The target is an HTH marR-type domain-containing protein from a Marinimicrobia bacterium: MDFGELLNELAVSLSALHRRDICKKGETLSLCFMLSSIQNKGIQMSSLAYKLGVDNSTLTRLVENLERKQLAFRQRDEADKRIINVFLTKGGEELMLQFSKRIESLGKKIFEDISIDKRESVKEALELVLWCLTRERMYRK

The starting design is a 63-residue minibinder: MSELEKKFKKALKESKFSESSKEFAYEFFKETNGDEEKIKKLIEFVEFMDNLAERKKKIKKKK

Predicted structure:
């Protein structure tokens, strides 16, 4: 099987499972990915755009939507006022933790189908793939 | 060695990545050739993955 096609099918399958098991009615993949990517310490707008693979104008619209839902807010960085950071509200953090719990629950179900003697090697293989994807995104931009 | 380089190496060493993954990540670090913006992105990635473990603790700590 072609490796690129395998990666594409993983993305499709993971997206479908996110919609079925992680998102509730009215919650989109975008909402889940946005809230999952904003740390308690906040994240710079540029770093969040990079992490999500969107341009700055697209990210601005996504953050504005979170602000309208009272899930996030923007604040100018104290050390460098040209930097704008995004933070979760208390409600945003609560929803992010709900997503995280559902993500962990799904992962456990999938991982339990893997034979015990192969679990470490499968996890290691996924880590290596993740590092390769991270390298591809960083060096060929 | 710069402070960013020391920060990355420490973060990677303390991470829960497998040893083979850490070796692979260290090769990526060497490819940055001291580029501070690239090293910051690597640090952000490692720190994000470590933060996922903190989410797990918060979920288990309820009540």
């Amino acid at each position: 099987m072609d490796f690129g096609e395998l990666l594409n099918e993983l993305a499709v399958s993971l997206s479908a499972l996110h919609r079925r098991d992680i998102c509730k009615k009215g919650e989109t993949l975008s909402l889940c990915f946005m809230l999952s990517s904003i740390q308690n310490k906040g994240i710079q707008m540029s770093s969040l755009a990079y992490k999500l693979g969107v341009d700055n104008s697209t990210l601005t619209r996504l953050v504005e939507n979170l602000e309208r839902k009272q899930l996030a807010f923007r604040q100018r960085d104290e050390a460098d006022k040209r930097i704008i950071n995004v933070f979760l509200t208390k409600g945003g953090e609560e929803l992010m933790l709900q997503f995280s719990k559902r993500i962990e629950s799904l992962g456990k179900k999938i991982f339990e189908d893997i034979s015990i003697d192969k679990r470490e090697s499968v996890k290691e293989a996924l880590e290596l793939v993740l590092w390769c994807l991270t390298r591809e995104r960083m060096y060929r931009k | 060695m710069s402070e960013l380089e020391k920060k990355f190496k420490k973060a990677l060493k303390e991470s829960k990545f497998s040893e083979s993954s850490k070796e692979f990540a260290y090769e990526f670090f060497k490819e940055t050739n001291g580029d501070e913006e690239k090293i910051k992105k690597l640090i952000e990635f490692v720190e994000f993955m470590d933060n996922l473990a903190e989410r797990k603790k918060k979920i288990k700590k309820k009540k």

The site is mostly helical. The binder's second and third helices and the loop preceding them surround target Trp131, along a stretch running from Glu124 to Tyr139. The third helix continues past target Tyr50, Lys51 and the Gln39 loop to the surface between Met96 and Glu104. All structures and binding outcomes described here are computed, and none comes from an experiment.

The first variant, K60R, changes a third-helix lysine with no stable target contact. Predicted affinity is essentially unchanged, so the starting sequence remains the working design. Arg60 forms a salt bridge with target Glu104, perhaps offset by the loss of binder Asn51's hydrogen bond to target Gln39.

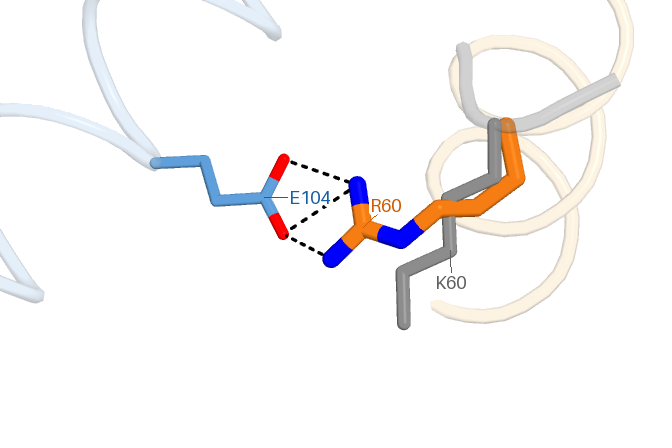
K60R beside target Glu104, with the old side chain gray, the new one orange and the target blue. Only one of the repeated predictions is pictured each time, with dashes for its possible hydrogen bonds; the discussion ignores those that don't recur across predictions.

F17L+K41Y+I59R replaces a loop phenylalanine lying against target Glu127 and Trp131, a lysine against Tyr50 and Met138, and an isoleucine against Ser100 and Lys101. Predicted affinity decreases sharply. The binder can no longer be placed reliably, so contacts cannot explain the result.

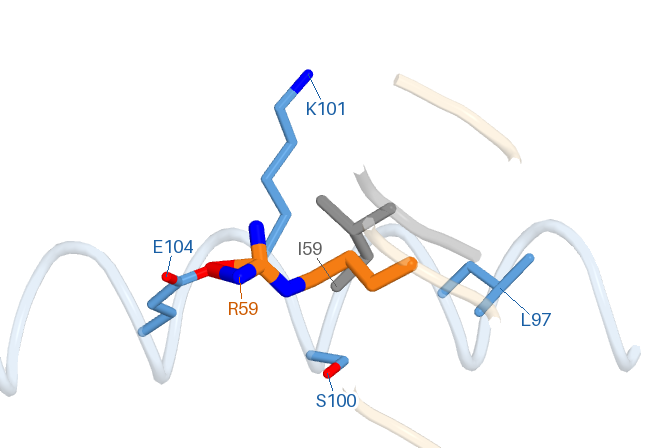
I59R with target Leu97, Ser100, Lys101 and Glu104.

In F28M+F48L, the first phenylalanine contacts target Trp131, Arg135 and Tyr139, and the second Gln39 and Lys51. The variant comes out far behind in the prediction. Met28 retains its neighbours, whereas Leu48 only grazes the target, which suggests that the missing ring at 48 matters.

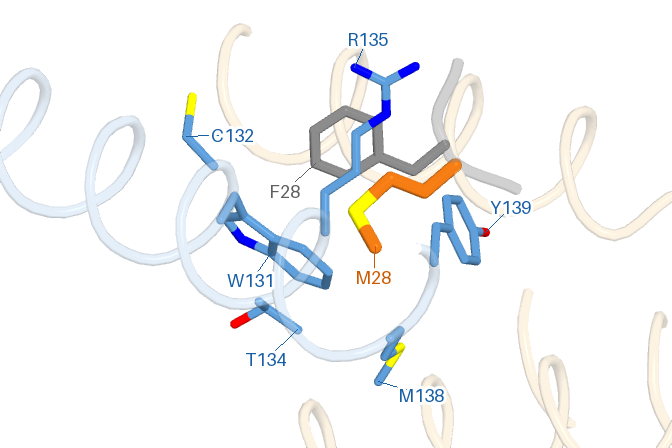
F28M among target Trp131, Thr134, Arg135 and Tyr139.

R55I removes a third-helix arginine that hydrogen-bonds to the backbone of target Ser36 and rests on Met96 and Leu97. Predicted affinity increases, and the change is kept. Ile55 sits against target Gln39 and Met96, while binder Phe48 and Asn51 gain hydrogen bonds to Gln39 and Asn40, respectively. A compact hydrophobic side chain may let the helix settle against this target loop.

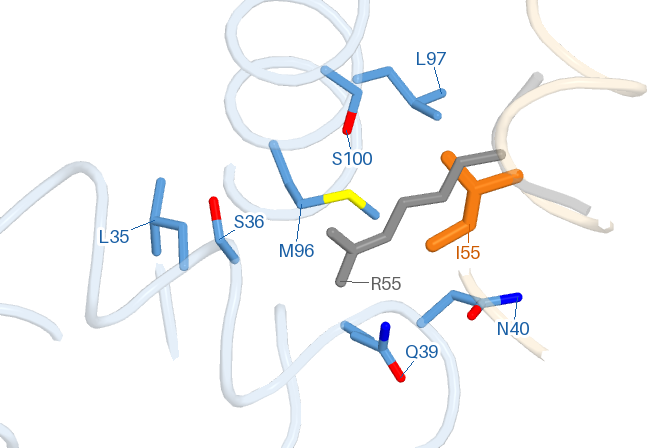
R55I with target Ser36, Gln39, Met96 and Leu97.

K56M alters the next binder residue, which leans on target Glu104. The prediction stays level, and the change is not adopted. Methionine makes the same contact, so the lysine's charge probably contributes little.

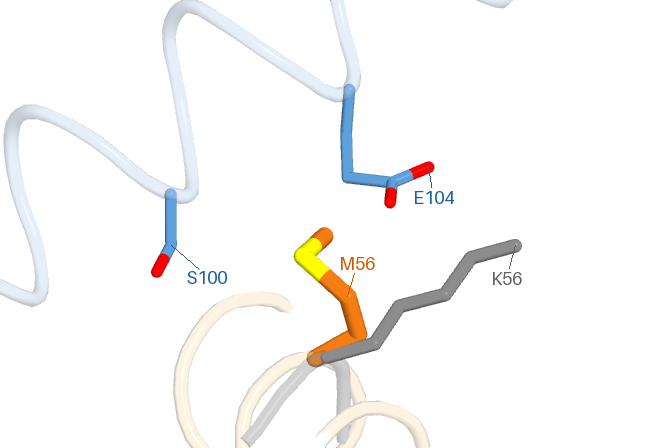
K56M beside target Ser100 and Glu104.

S21D replaces a second-helix serine hydrogen-bonded to target Glu127. A large decrease in predicted affinity follows. Although Asp21 hydrogen-bonds to target Trp131, it brings a negative charge close to Glu127. Repulsion could explain why binder Phe17 and Ser18 both lose contacts with that glutamate.

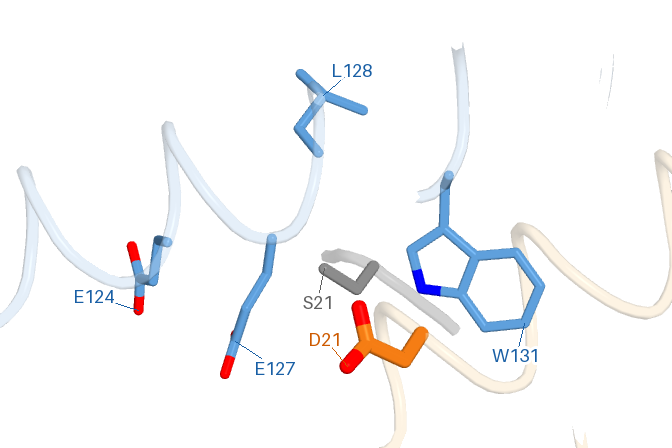
S21D with target Glu124, Glu127, Leu128 and Trp131.

K38L+N51Y changes a lysine touching target Met138 and an asparagine hydrogen-bonded to target Gln39 and Asn40. This pair comes out behind in the prediction. Leu38 contacts Met138 and Tyr139, but Tyr51 merely rests on Gln39, making the lost hydrogen bonds the likelier cost.

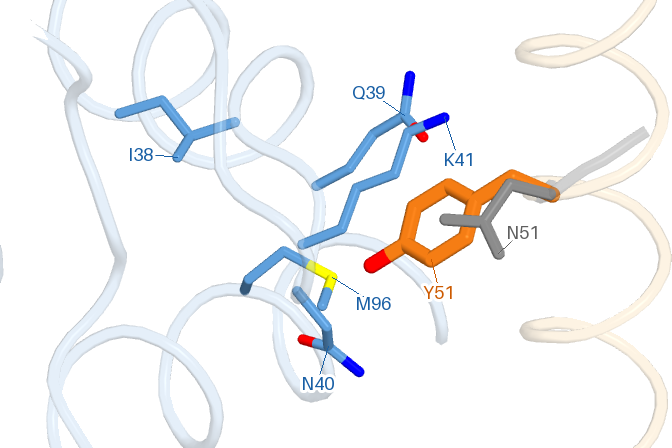
N51Y beside target Gln39, Asn40 and Lys41.

F17E+N51F+K58A changes the same asparagine, the loop ring on target Glu127 and Trp131, and a lysine that skims target Asn40 and Glu93. Predicted affinity decreases greatly. Glu17 faces the like charge of Glu127, Phe51 touches the target loop without hydrogen bonds, and Ala58 has no lasting partner. Either of the first two could account for the decline.

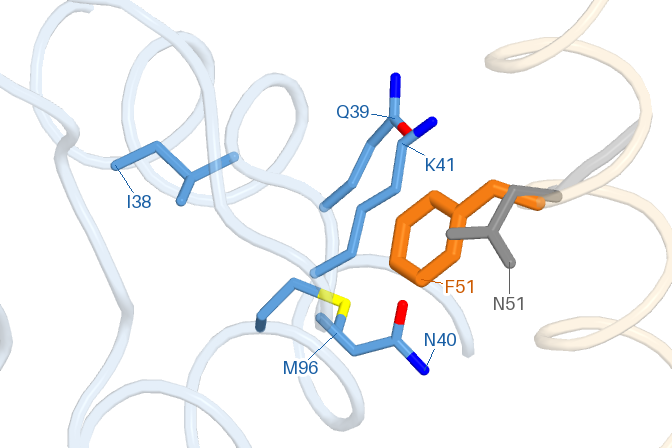
N51F with target Gln39, Asn40 and Lys41.

F48A removes a ring that now lies against target Ser36, Ser37, Gln39 and Lys51. The variant finishes far behind the working design in the prediction. Alanine scarcely reaches the target, and binder Asn51 loses its hydrogen bonds to Gln39 and Asn40. The ring therefore seems both to cover this surface and to position its neighbour.

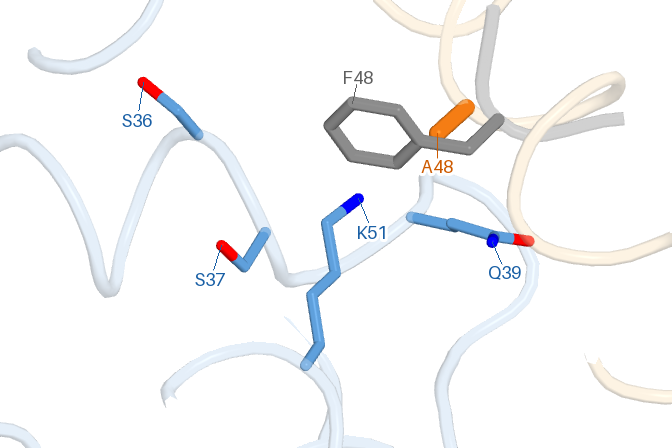
F48A among target Ser36, Ser37, Gln39 and Lys51.

F24L+L52R replaces a second-helix ring on target Leu128, Trp131 and Cys132, and a third-helix leucine that brushes target Gln39. The pair comes out ahead in the prediction, and both changes are carried forward. Leu24 keeps only Leu128, but binder Phe28 picks up Cys132 and binder Leu42 reaches Trp131. Arg52 forms a salt bridge with target Glu104. The gain could reflect the repacking, the charge pair or both.

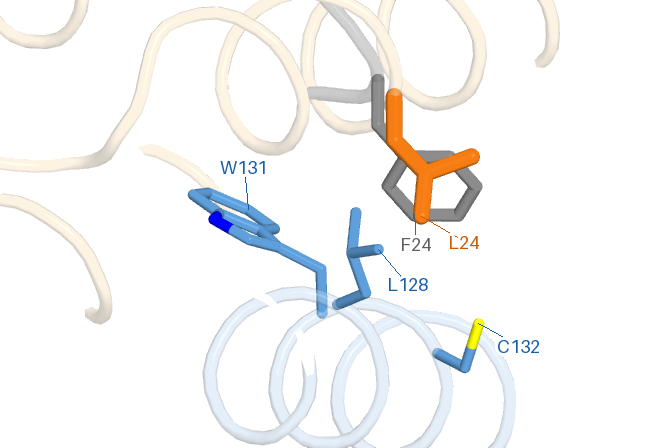
F24L with target Leu128, Trp131 and Cys132.

S21A+K38L+K56A changes the serine bonded to target Glu127, a lysine on target Tyr139 and another just within reach of Glu104. Predicted affinity increases, and all three enter the working design. Ala21 makes only glancing contacts, Leu38 lies against target Met138 and Tyr139, and Ala56 meets Glu104. Hydrophobic packing and alanine's preference for helices may both help, although no change is isolated.

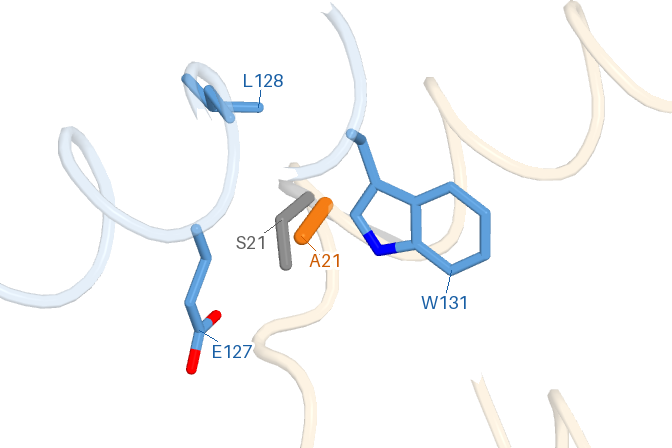
S21A beside target Glu127, Leu128 and Trp131.

F17I+K41R exchanges the ring on target Glu127 and Trp131 and the lysine on target Tyr50 and Met138. In the prediction it falls far behind. Arg41 adds a hydrogen bond to the Met138 backbone, but Ile17 loses Glu127, and binder Phe48 loses target Ser37 and Gln39. The binder may be shifting as a whole.

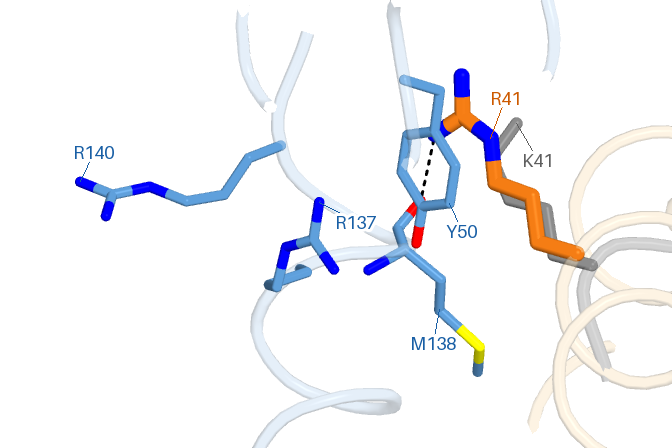
K41R with target Tyr50, Arg137, Met138 and Arg140.

F48H substitutes histidine for the phenylalanine on target Ser36, Ser37, Gln39 and Lys51. Predicted affinity holds about steady, and Phe48 stays. His48 rests on Gln39 and hydrogen-bonds to both it and Lys51, so a polar ring can apparently make up for reduced packing.

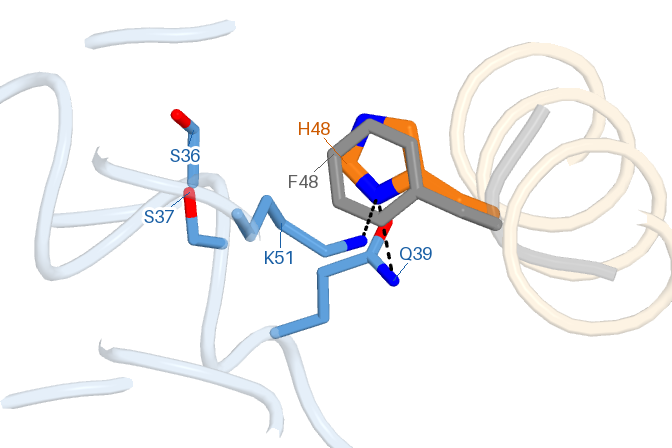
F48H among target Ser36, Ser37, Gln39 and Lys51.

F45Y adds a hydroxyl to the third-helix ring lying on target Trp131 and Thr134. The variant roughly ties in the prediction and is not kept. Tyrosine preserves both contacts, and its hydroxyl seems to add nothing.

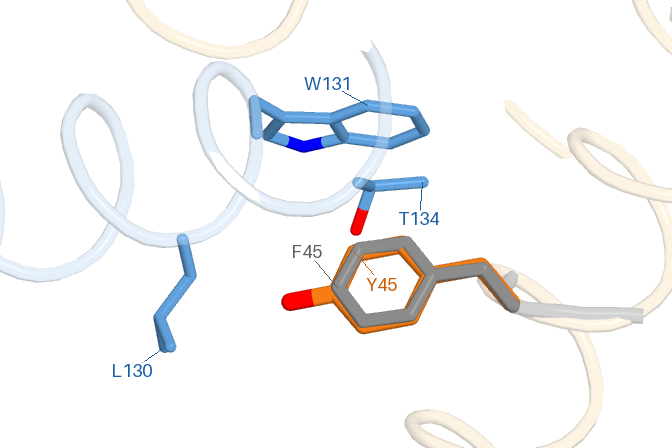
F45Y beside target Leu130, Trp131 and Thr134.

F28M+K41Q+R52K changes the ring on target Trp131, Cys132 and Arg135, the lysine on Tyr50 and Met138, and an arginine that now touches Gln39 instead of Glu104. Predicted affinity decreases. Met28 trades target Cys132 for Thr134, while Gln41 and Lys52 make only faint contact. Several small packing losses may be adding up.

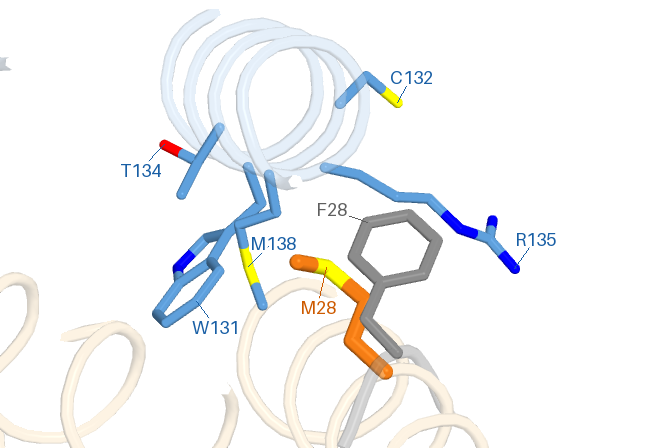
F28M with target Trp131, Cys132, Thr134 and Arg135.

E31G+F45P+F48S replaces a glutamate salt-bridged to target Arg135, the ring on Trp131 and Thr134, and the ring by Gln39 and Lys51. The prediction puts this variant far behind. Gly31 bonds to target Tyr139 through the backbone but gives up the salt bridge, Pro45 retains its neighbours, and Ser48 hardly reaches the target. Beyond the lost contacts, glycine and proline probably destabilize their helices.

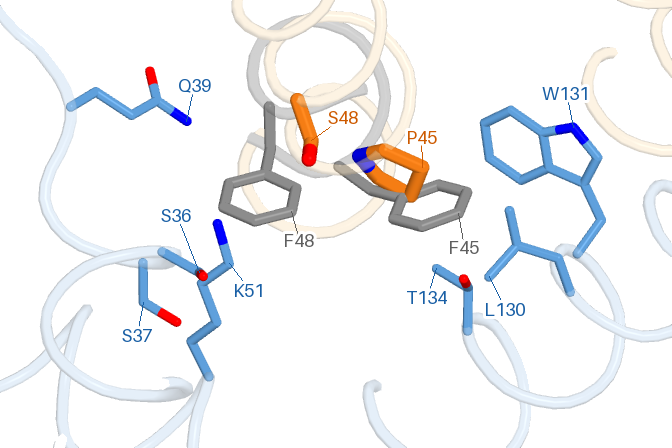
F48S and F45P with target Gln39, Lys51, Trp131 and Thr134.

A21R+E31S+E44L changes the alanine near target Glu127, the glutamate paired with Arg135, and another hydrogen-bonded to Ser47. Predicted affinity decreases steeply. Arg21 forms a salt bridge with target Glu127, Ser31 hydrogen-bonds to Arg135 and Tyr139, and Leu44 meets Ser47 and Tyr50. However, binder Phe17 and Ser18 lose their hold on Glu127, suggesting that arginine displaces the loop despite its complementary charge.

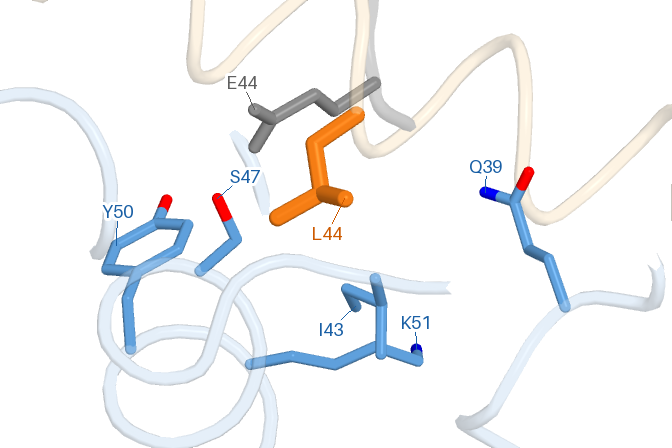
E44L beside target Ser47, Tyr50 and Lys51.

K16L+A21Q+V46R alters a loop lysine and the same alanine, both lightly touching target Glu127, plus a valine on target Trp131. It comes out far behind in the prediction. Neither Leu16 nor Arg46 finds a stable partner, and Gln21 lies against Glu127 as binder Phe17 and Ser18 release it. Crowding at 21 and lost packing at 46 are both plausible causes.

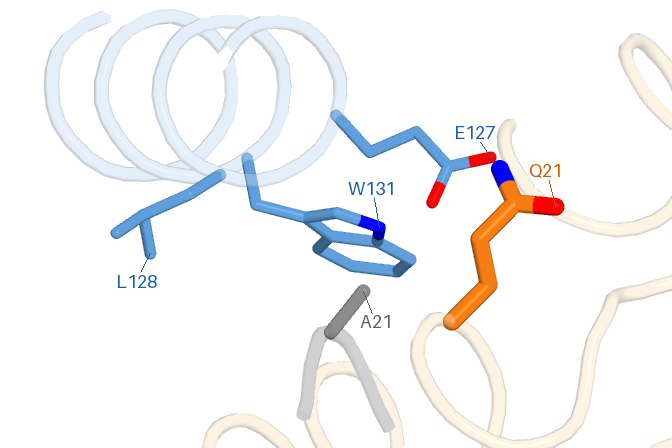
A21Q with target Glu127, Leu128 and Trp131.

F17V changes only the loop residue that spans target Glu127 and Trp131. Predicted affinity decreases by a wide margin. Val17 keeps Glu127 but misses Trp131, and binder Phe48 again loses target Ser37 and Gln39. Valine appears too small to bridge both partners, with effects that spread across the interface.

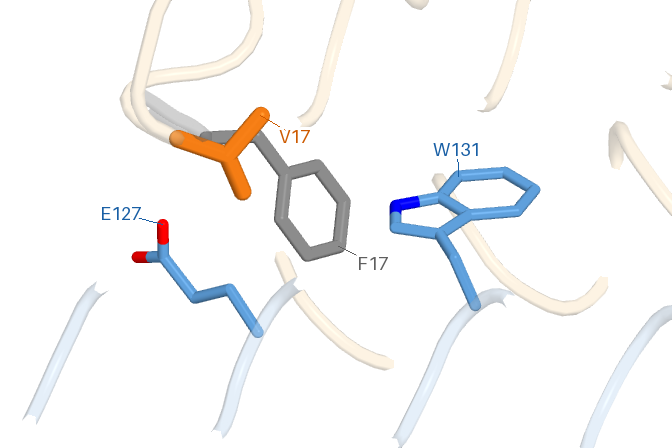
F17V beside target Glu127 and Trp131.

The best design overall carries S21A+F24L+K38L+L52R+R55I+K56A, has a confidently modelled interface and comes out far ahead of the start in the prediction: MSELEKKFKKALKESKFSESAKELAYEFFKETNGDEELIKKLIEFVEFMDNRAEIAKKIKKKK

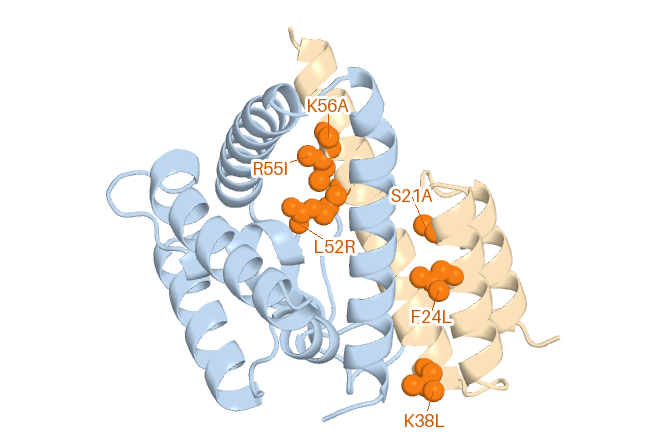
The final complex, with the target pale blue, the binder pale orange and side chains that differ from the start as orange spheres.

The predictions favor a binder that encloses target Trp131 in hydrophobic side chains, here Phe8, Phe17, Ala25, Phe28, Phe45 and Val46. Binder position 17 is best left as phenylalanine, since every variant replacing it falls far behind, whereas position 45 also accepts tyrosine. A small, uncharged residue at 21 appears to leave room for binder Ser18 to hydrogen-bond to target Glu127.

Around the target's Gln39 loop, the preferred binder residues are a ring at 48, either phenylalanine or histidine, a hydrogen-bonding asparagine at 51, and isoleucine at 55 against target Met96. Support for Asn51 comes only from combined changes, as it does for binder Ala21, Leu24, Leu38, Arg52 and Ala56, and for keeping Glu31 paired with target Arg135. The predictions argue against acidic side chains beside target Glu127, bulky residues at 21, the loss of either ring at 17 or 48, and probably glycine or proline within the contacting helices.